Researcher: A tyrosine on a loop of the target lies against two binder helices at once. The target is a DUF1801 domain-containing protein from Bacteroidota, and the binder is a 77-residue minibinder.

The target sequence is: MPVTTETKEKIMASVKKILKQYAPPLVQKKTEGAMGYELMGNVEAAYGYKKELVPGMYFASTVIRKDSVAFYFFPTYMNAKEFLAVAPNTYKCLKGKTCFHFKKPEDVNEKELNAMMKKGIEYYKKQGWIK

The starting binder is: DEEEEEELEGELNQLKRMLQYLLNRIRKDKSPSKETKDLVLKKIAAGEDIIKEKGGDTAEKVAKVEDLREQAEEAMQ

Co-folded model of the target and the binder:
């Protein structure tokens, strides 16, 4: 059965509510474009090949898709085993390396998402991407 | 179709972020030989160039950049 617009909006609101608790120290990208609500680290630097200054290293984003709410969580690419350990139920929604597809409000596990956010911030601090 | 394109653009965006991460790692890693570093940097640069190309088939770009990312990771091991 298709995921309704109402359900996707409920999921999005739940994810954003959790993510906003971590900004600060994370920084929200000023413009919510086609890639949705996006968070980054708070250390401005030249992270790319062209050495262009950007406000922070990408951390996570969430965006409504046709049949899911996509939650992109970059720290899992850095160390999937540690995040799976703290978020085993959330990881059942993982598609690919960094994208979680939420289709039901119950897919948004508040305890696990908070654990993921806290551990991801710890990793970013170790990298110098959050001060 | 528009929804599929959005998903492919999301994948390409994540690949962009993976290349940025690998670039940061290789620039700070003192152990690889110069030859290994040069190879990894070449793969990352090629991937970034493909991502920056205007137009073209997004699915083809995703496949090419994913291959380059894998090659860079393998070279770093």

Modeller: Structures and outcomes here are computed rather than measured, with a predicted interface score deciding each comparison. Each trial is made on the incumbent, the best design so far, and judged against it.

Researcher: The first trial is Glu48→Asp. This glutamate in binder helix 2 rests against that tyrosine, target Tyr49. What happens?

Modeller: The variant is inferior by the score, so the starting design stays. Aspartate only grazes Tyr49, although binder Leu41 now meets the ring. Being one carbon shorter, it may hold its charge in a less suitable place.

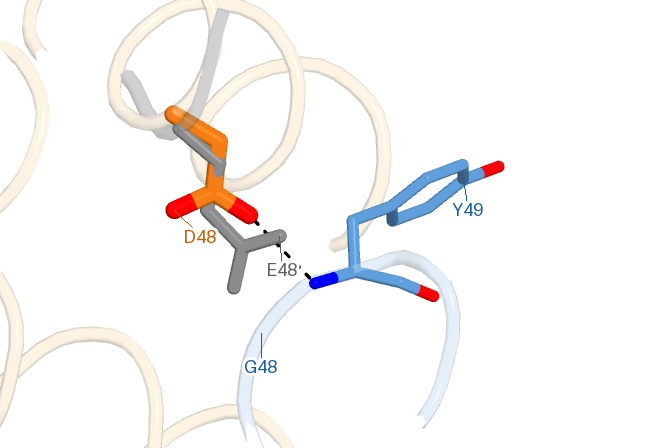
Binder Glu48→Asp is shown with the old side chain gray, the new one orange, and target Gly48 and Tyr49 blue. The close-ups each come from a single predicted structure, whose polar contacts are dashed; only those that persist from model to model count as bonds in the text.

Researcher: Binder Ala45, on the same helix, also touches target Tyr49. What about Ala45→Lys?

Modeller: That is computed to be unfavorable. Lysine still contacts the ring, so lost contact is not the explanation. Perhaps a long, charged side chain is awkward where a methyl group fits.

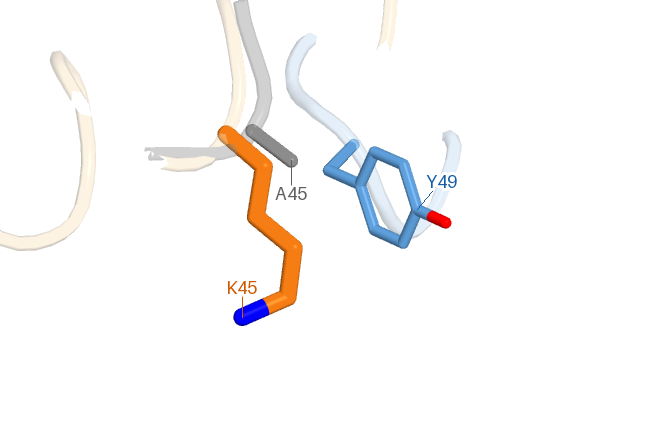
Binder Ala45→Lys appears beside target Tyr49.

Researcher: In helix 1, binder Gln20 just brushes target Tyr47. How does Gln20→Asn fare?

Modeller: It is expected to be a stronger binder and becomes the incumbent. Asparagine lies against Tyr47 and hydrogen-bonds to the backbone of target Gly48, while binder Arg27 gains a bond to the backbone of target Tyr49. The shorter side chain probably places its amide at a good distance from this loop.

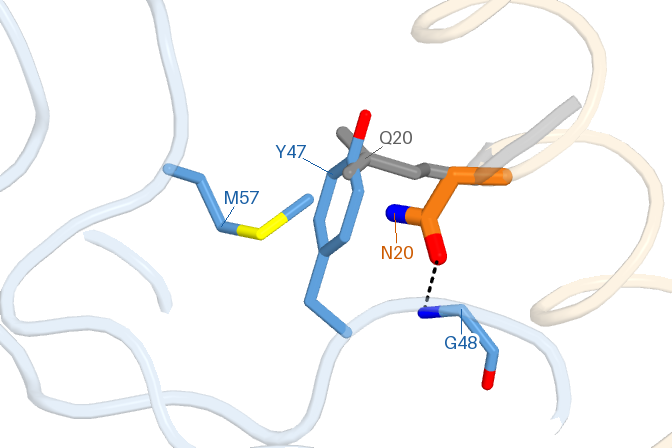
Binder Gln20→Asn is shown with target Tyr47, Gly48 and Met57.

Researcher: Binder Gln14, in helix 1, hydrogen-bonds to target Tyr58 and Thr98 and touches Tyr72. What does Gln14→Trp do?

Modeller: By the score it is far inferior. The binder cannot be placed reliably, so its new contacts are unknown. A bulky indole plausibly cannot fit where the slim amide makes its bonds.

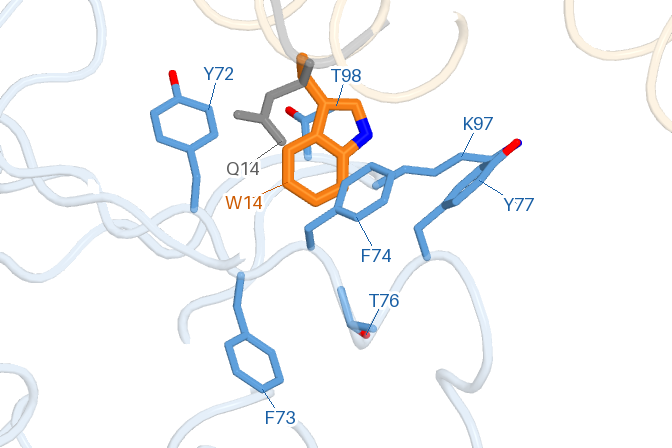
Binder Gln14→Trp is drawn among target residues including Tyr72, Phe74, Tyr77 and Thr98.

Researcher: And Leu23→His? This leucine in binder helix 1 sits against target Gly48 and Tyr49.

Modeller: A much weaker binder is expected. Histidine hardly reaches Gly48, and binder Arg27 and Glu6 lose their hydrogen bonds to the target backbone. Leucine's nonpolar packing may seat the loop in a way that a flat, polar ring cannot.

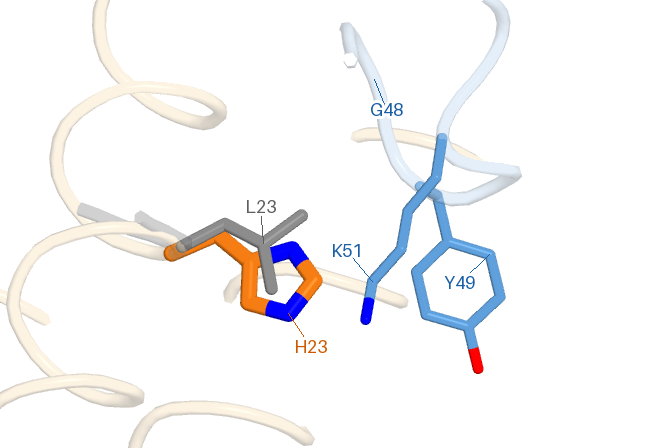
Binder Leu23→His appears with target Gly48, Tyr49 and Lys51.

Researcher: Ser31 lies in a binder loop, without lasting target contact. What comes of Ser31→Lys?

Modeller: The score is about level, so serine stays. Lysine finds no steady partner either, probably because it is too far from the target.

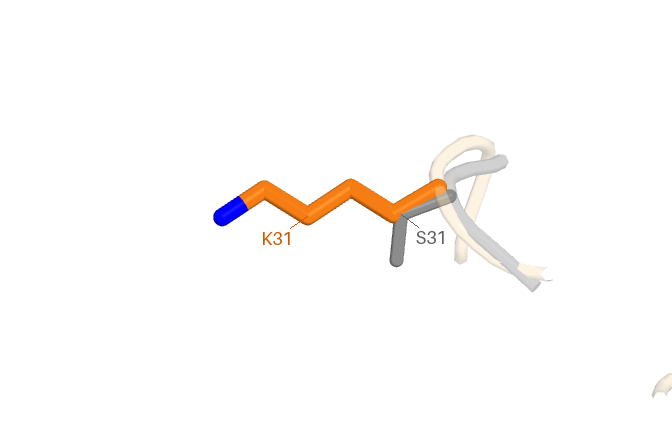
Binder Ser31→Lys is shown with no target residue near enough to draw.

Researcher: Binder Arg27, in helix 1, bonds to the backbone of target Gly48 and Tyr49 and leans on the likewise positive Lys51. What about Arg27→Lys?

Modeller: The substitution is computed to be unfavorable. Lysine loses both hydrogen bonds and the packing, yet remains near Lys51. It seems to keep the repulsion without the contacts that compensate for it.

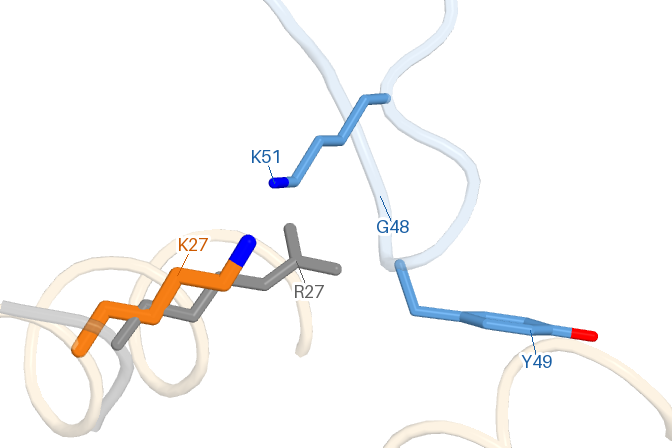
Binder Arg27→Lys is drawn near target Gly48, Tyr49 and Lys51.

Researcher: Back at binder Gln14, with its bonds to target Tyr58 and Thr98, how does Gln14→Glu compare?

Modeller: It is computed to be roughly neutral, and glutamine stays. Glutamate still touches target Tyr72 and bonds to both the side chain and backbone of Thr98, but not to Tyr58. Its similar shape likely lets it trade one bond for another.

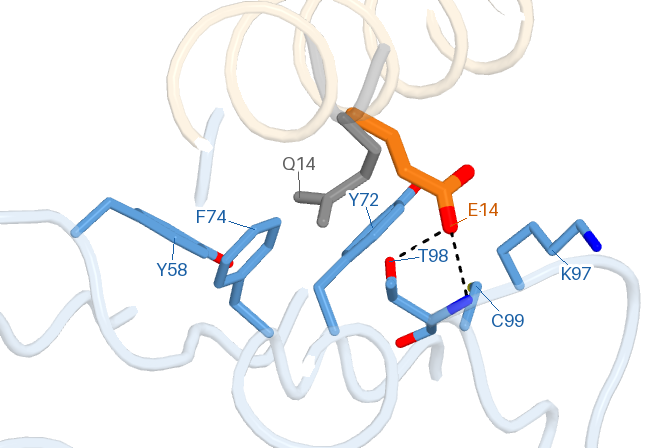
Binder Gln14→Glu appears among target residues including Tyr58, Tyr72 and Thr98.

Researcher: Binder Met18, in helix 1, nestles against target Phe74, Tyr77 and Lys97. What does Met18→Leu give?

Modeller: A design that is far inferior by the score. Leucine touches the same residues, though binder Gln14 loses its bond to target Tyr58. The contacts hardly explain so large a drop; a branched side chain may fit less well than flexible methionine.

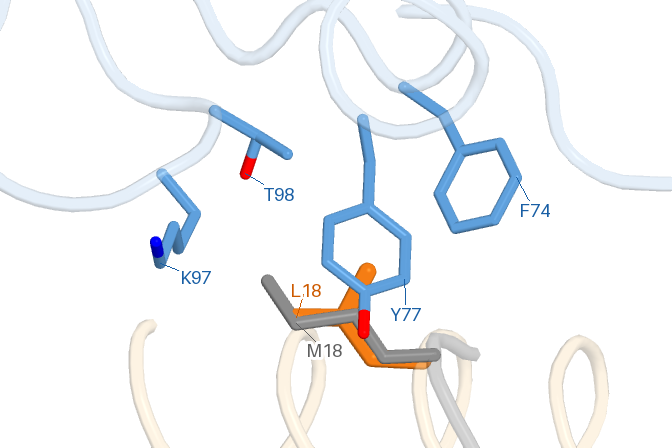
Binder Met18→Leu is shown with target Phe74, Tyr77, Lys97 and Thr98.

Researcher: What about Ala45→Ser, where the binder's methyl group meets target Tyr49?

Modeller: Predicted binding is essentially unchanged, so alanine remains. Serine keeps the contact. Taken with the lysine result, this suggests that the position suits small side chains.

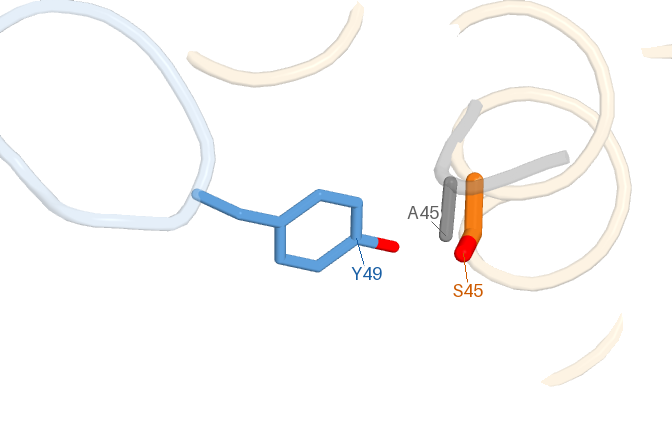
Binder Ala45→Ser is drawn next to target Tyr49.

Researcher: The incumbent's Asn20 touches target Tyr47 and bonds to the Gly48 backbone. How does Asn20→Leu do?

Modeller: It is expected to be a weaker binder. Leucine rests on Gly48 but gives up the hydrogen bond and the Tyr47 contact, and binder Glu6 loses its salt bridge to target Arg65. Since leucine is similar in length, the position appears to need a polar group as well as a short reach.

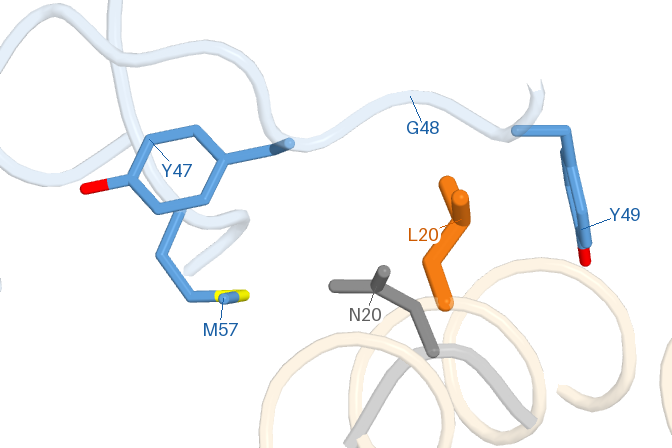
Binder Asn20→Leu appears with target Tyr47, Gly48, Tyr49 and Met57.

Researcher: Binder Gly10, in helix 1, has only glancing contact with target Arg65 and Tyr72. What follows from Gly10→Leu?

Modeller: The two designs are comparable by the score, and glycine stays. Leucine reaches target Met35, Val63 and Tyr72. Binder Glu7 and Glu11 form salt bridges to target Arg65, while binder Glu6 loses its hold there, so gains and losses may cancel.

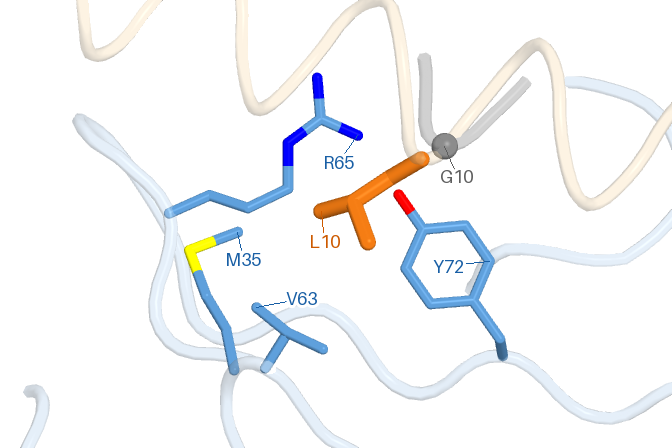
Binder Gly10→Leu is shown among target Met35, Val63, Arg65 and Tyr72.

Researcher: Arg27→Asp reverses the charge of the binder residue that bonds to the target loop beside Lys51. What is the result?

Modeller: There is little computed difference, so arginine is retained. Aspartate loses the backbone bonds but forms a salt bridge with target Lys51. That attraction probably makes up for them, whereas lysine offers neither.

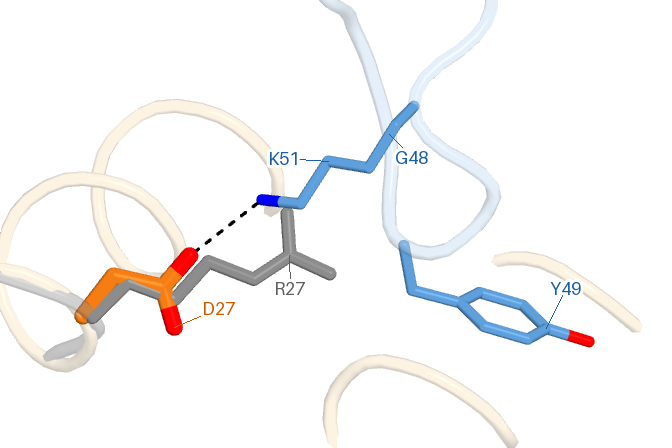
Binder Arg27→Asp appears beside target Gly48, Tyr49 and Lys51.

Researcher: In the incumbent, binder Glu48 only skims target Gly48 and Tyr49. What about Glu48→Gln?

Modeller: This one is inferior by the score. Glutamine settles against Tyr49, while binder Glu6 loses its salt bridge to target Arg65. Together with the aspartate trial, it suggests that both length and negative charge matter, though the local contacts do not show why.

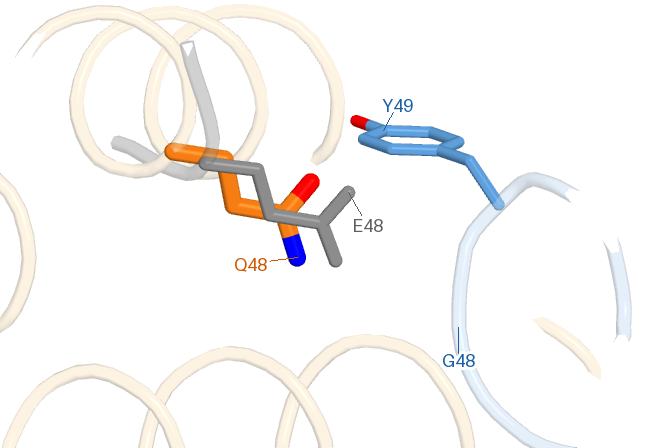
Binder Glu48→Gln is drawn with target Gly48 and Tyr49.

Researcher: In helix 3, binder Glu73 touches target Tyr77 and hydrogen-bonds to it. How does Glu73→Val fare?

Modeller: It is computed to be strongly unfavorable. Valine makes no persistent target contact. It is presumably too short, its side chain cannot accept a hydrogen bond, and its branching near the backbone generally suits helices poorly.

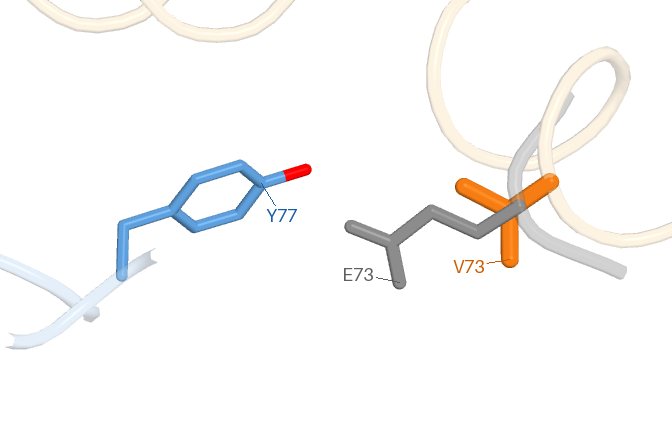
Binder Glu73→Val is shown with target Tyr77.

Researcher: Binder Arg17, in helix 1, lies against target Tyr58 and Phe74. What happens with Arg17→His?

Modeller: The variant is superior by the score and becomes the incumbent, with Asn20 carried along. Histidine keeps both contacts and adds packing and a hydrogen bond with target Tyr47. A compact polar ring likely suits these aromatic neighbors better than a long, charged chain.

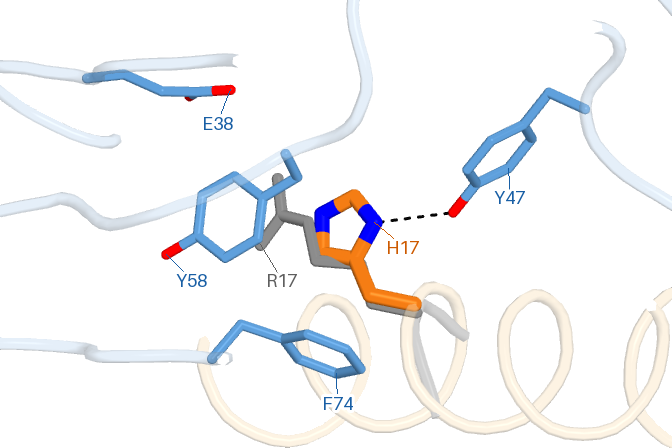
Binder Arg17→His appears among target Glu38, Tyr47, Tyr58 and Phe74.

Researcher: Glu9, in binder helix 1, has no regular partner on the target. And Glu9→Ser?

Modeller: Expected binding is about the same, so glutamate stays. Serine makes no steady contact either, which suggests that the position lies outside the interface.

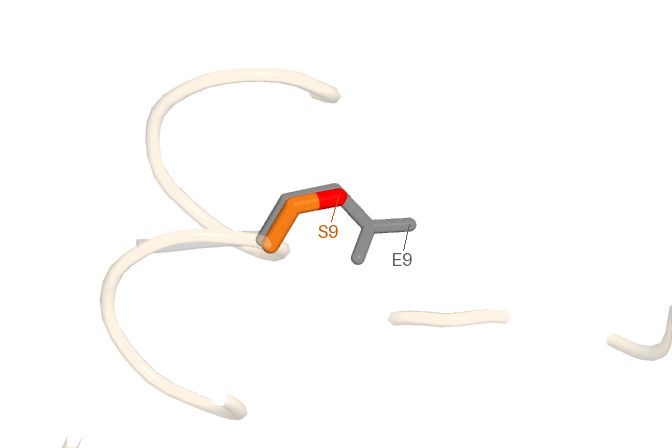
Binder Glu9→Ser is drawn without target residues, none being close enough.

Researcher: Binder Leu41, in helix 2, lightly brushes target Tyr49. What does Leu41→Ser do?

Modeller: It roughly ties by the score, and leucine is kept. Serine's contact is just as marginal, so neither side chain seems to contribute much.

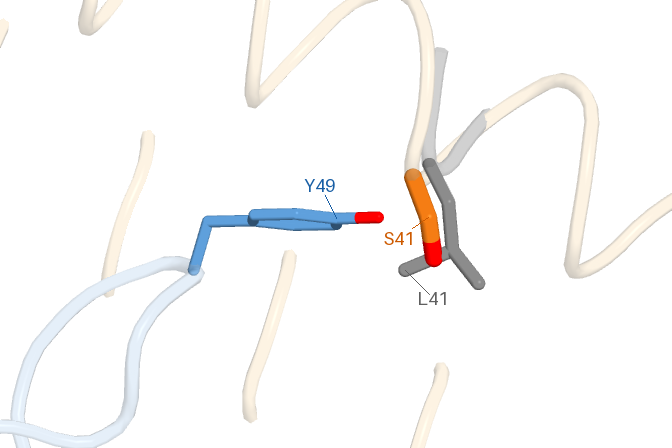
Binder Leu41→Ser is shown near target Tyr49.

Researcher: How about Met18→Phe, where the binder's methionine meets target Phe74, Tyr77 and Lys97?

Modeller: A weaker binder is expected, so methionine remains. Phenylalanine keeps those neighbors and adds target Thr98, but the salt bridge from binder Glu6 to target Arg65 disappears. Like leucine, the rigid ring may conform less well to this surface and shift the helix.

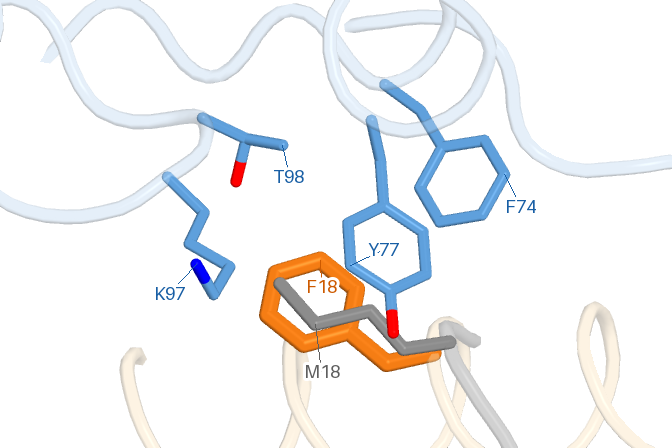
Binder Met18→Phe appears with target Phe74, Tyr77, Lys97 and Thr98.

Researcher: Which design is best overall?

Modeller: The one carrying Arg17→His + Gln20→Asn. It is far superior to the start by the score, and its interface is predicted with confidence.

Its sequence is: DEEEEEELEGELNQLKHMLNYLLNRIRKDKSPSKETKDLVLKKIAAGEDIIKEKGGDTAEKVAKVEDLREQAEEAMQ

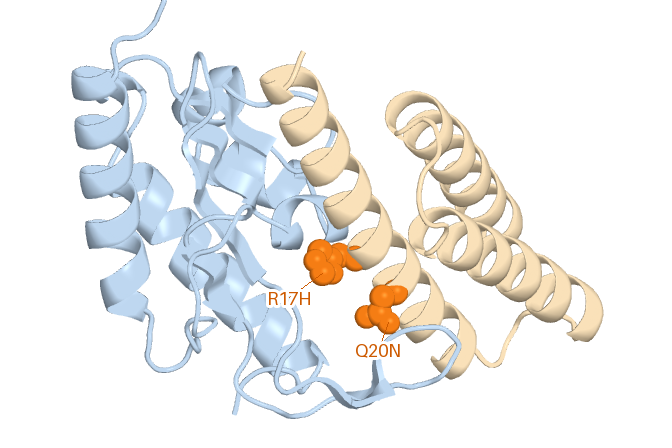
The whole final complex is shown with the target pale blue, the binder pale orange, and the substituted His17 and Asn20 side chains as orange spheres.

Researcher: What does this target want from a binder?

Modeller: The predictions favor a helix 1 that brings well-placed polar groups to an aromatic surface. Binder His17 and Asn20 engage target Tyr47 and the Gly48 backbone, and glutamine or glutamate at binder position 14 bonds to target Thr98. Nonpolar packing comes from the binder's flexible Met18, against target Phe74 and Tyr77, and its Leu23, against target Gly48 and Tyr49. Binder Tyr21 also lies on the aromatic surface, but is untested.

Around that core, they favor binder Glu73 bonding to target Tyr77, and a small residue at binder position 45 with glutamate at 48, both beside target Tyr49. Binder position 27 accepts arginine for backbone bonds or aspartate for a salt bridge.

The binder substitutions to avoid most are tryptophan at 14, leucine at 18, histidine at 23 and valine at 73. Phenylalanine at 18, leucine at 20, lysine at 27 or 45, and aspartate or glutamine at 48 are also disfavored. In these predictions, fit and hydrogen-bond placement appear to matter more than simply adding contacts.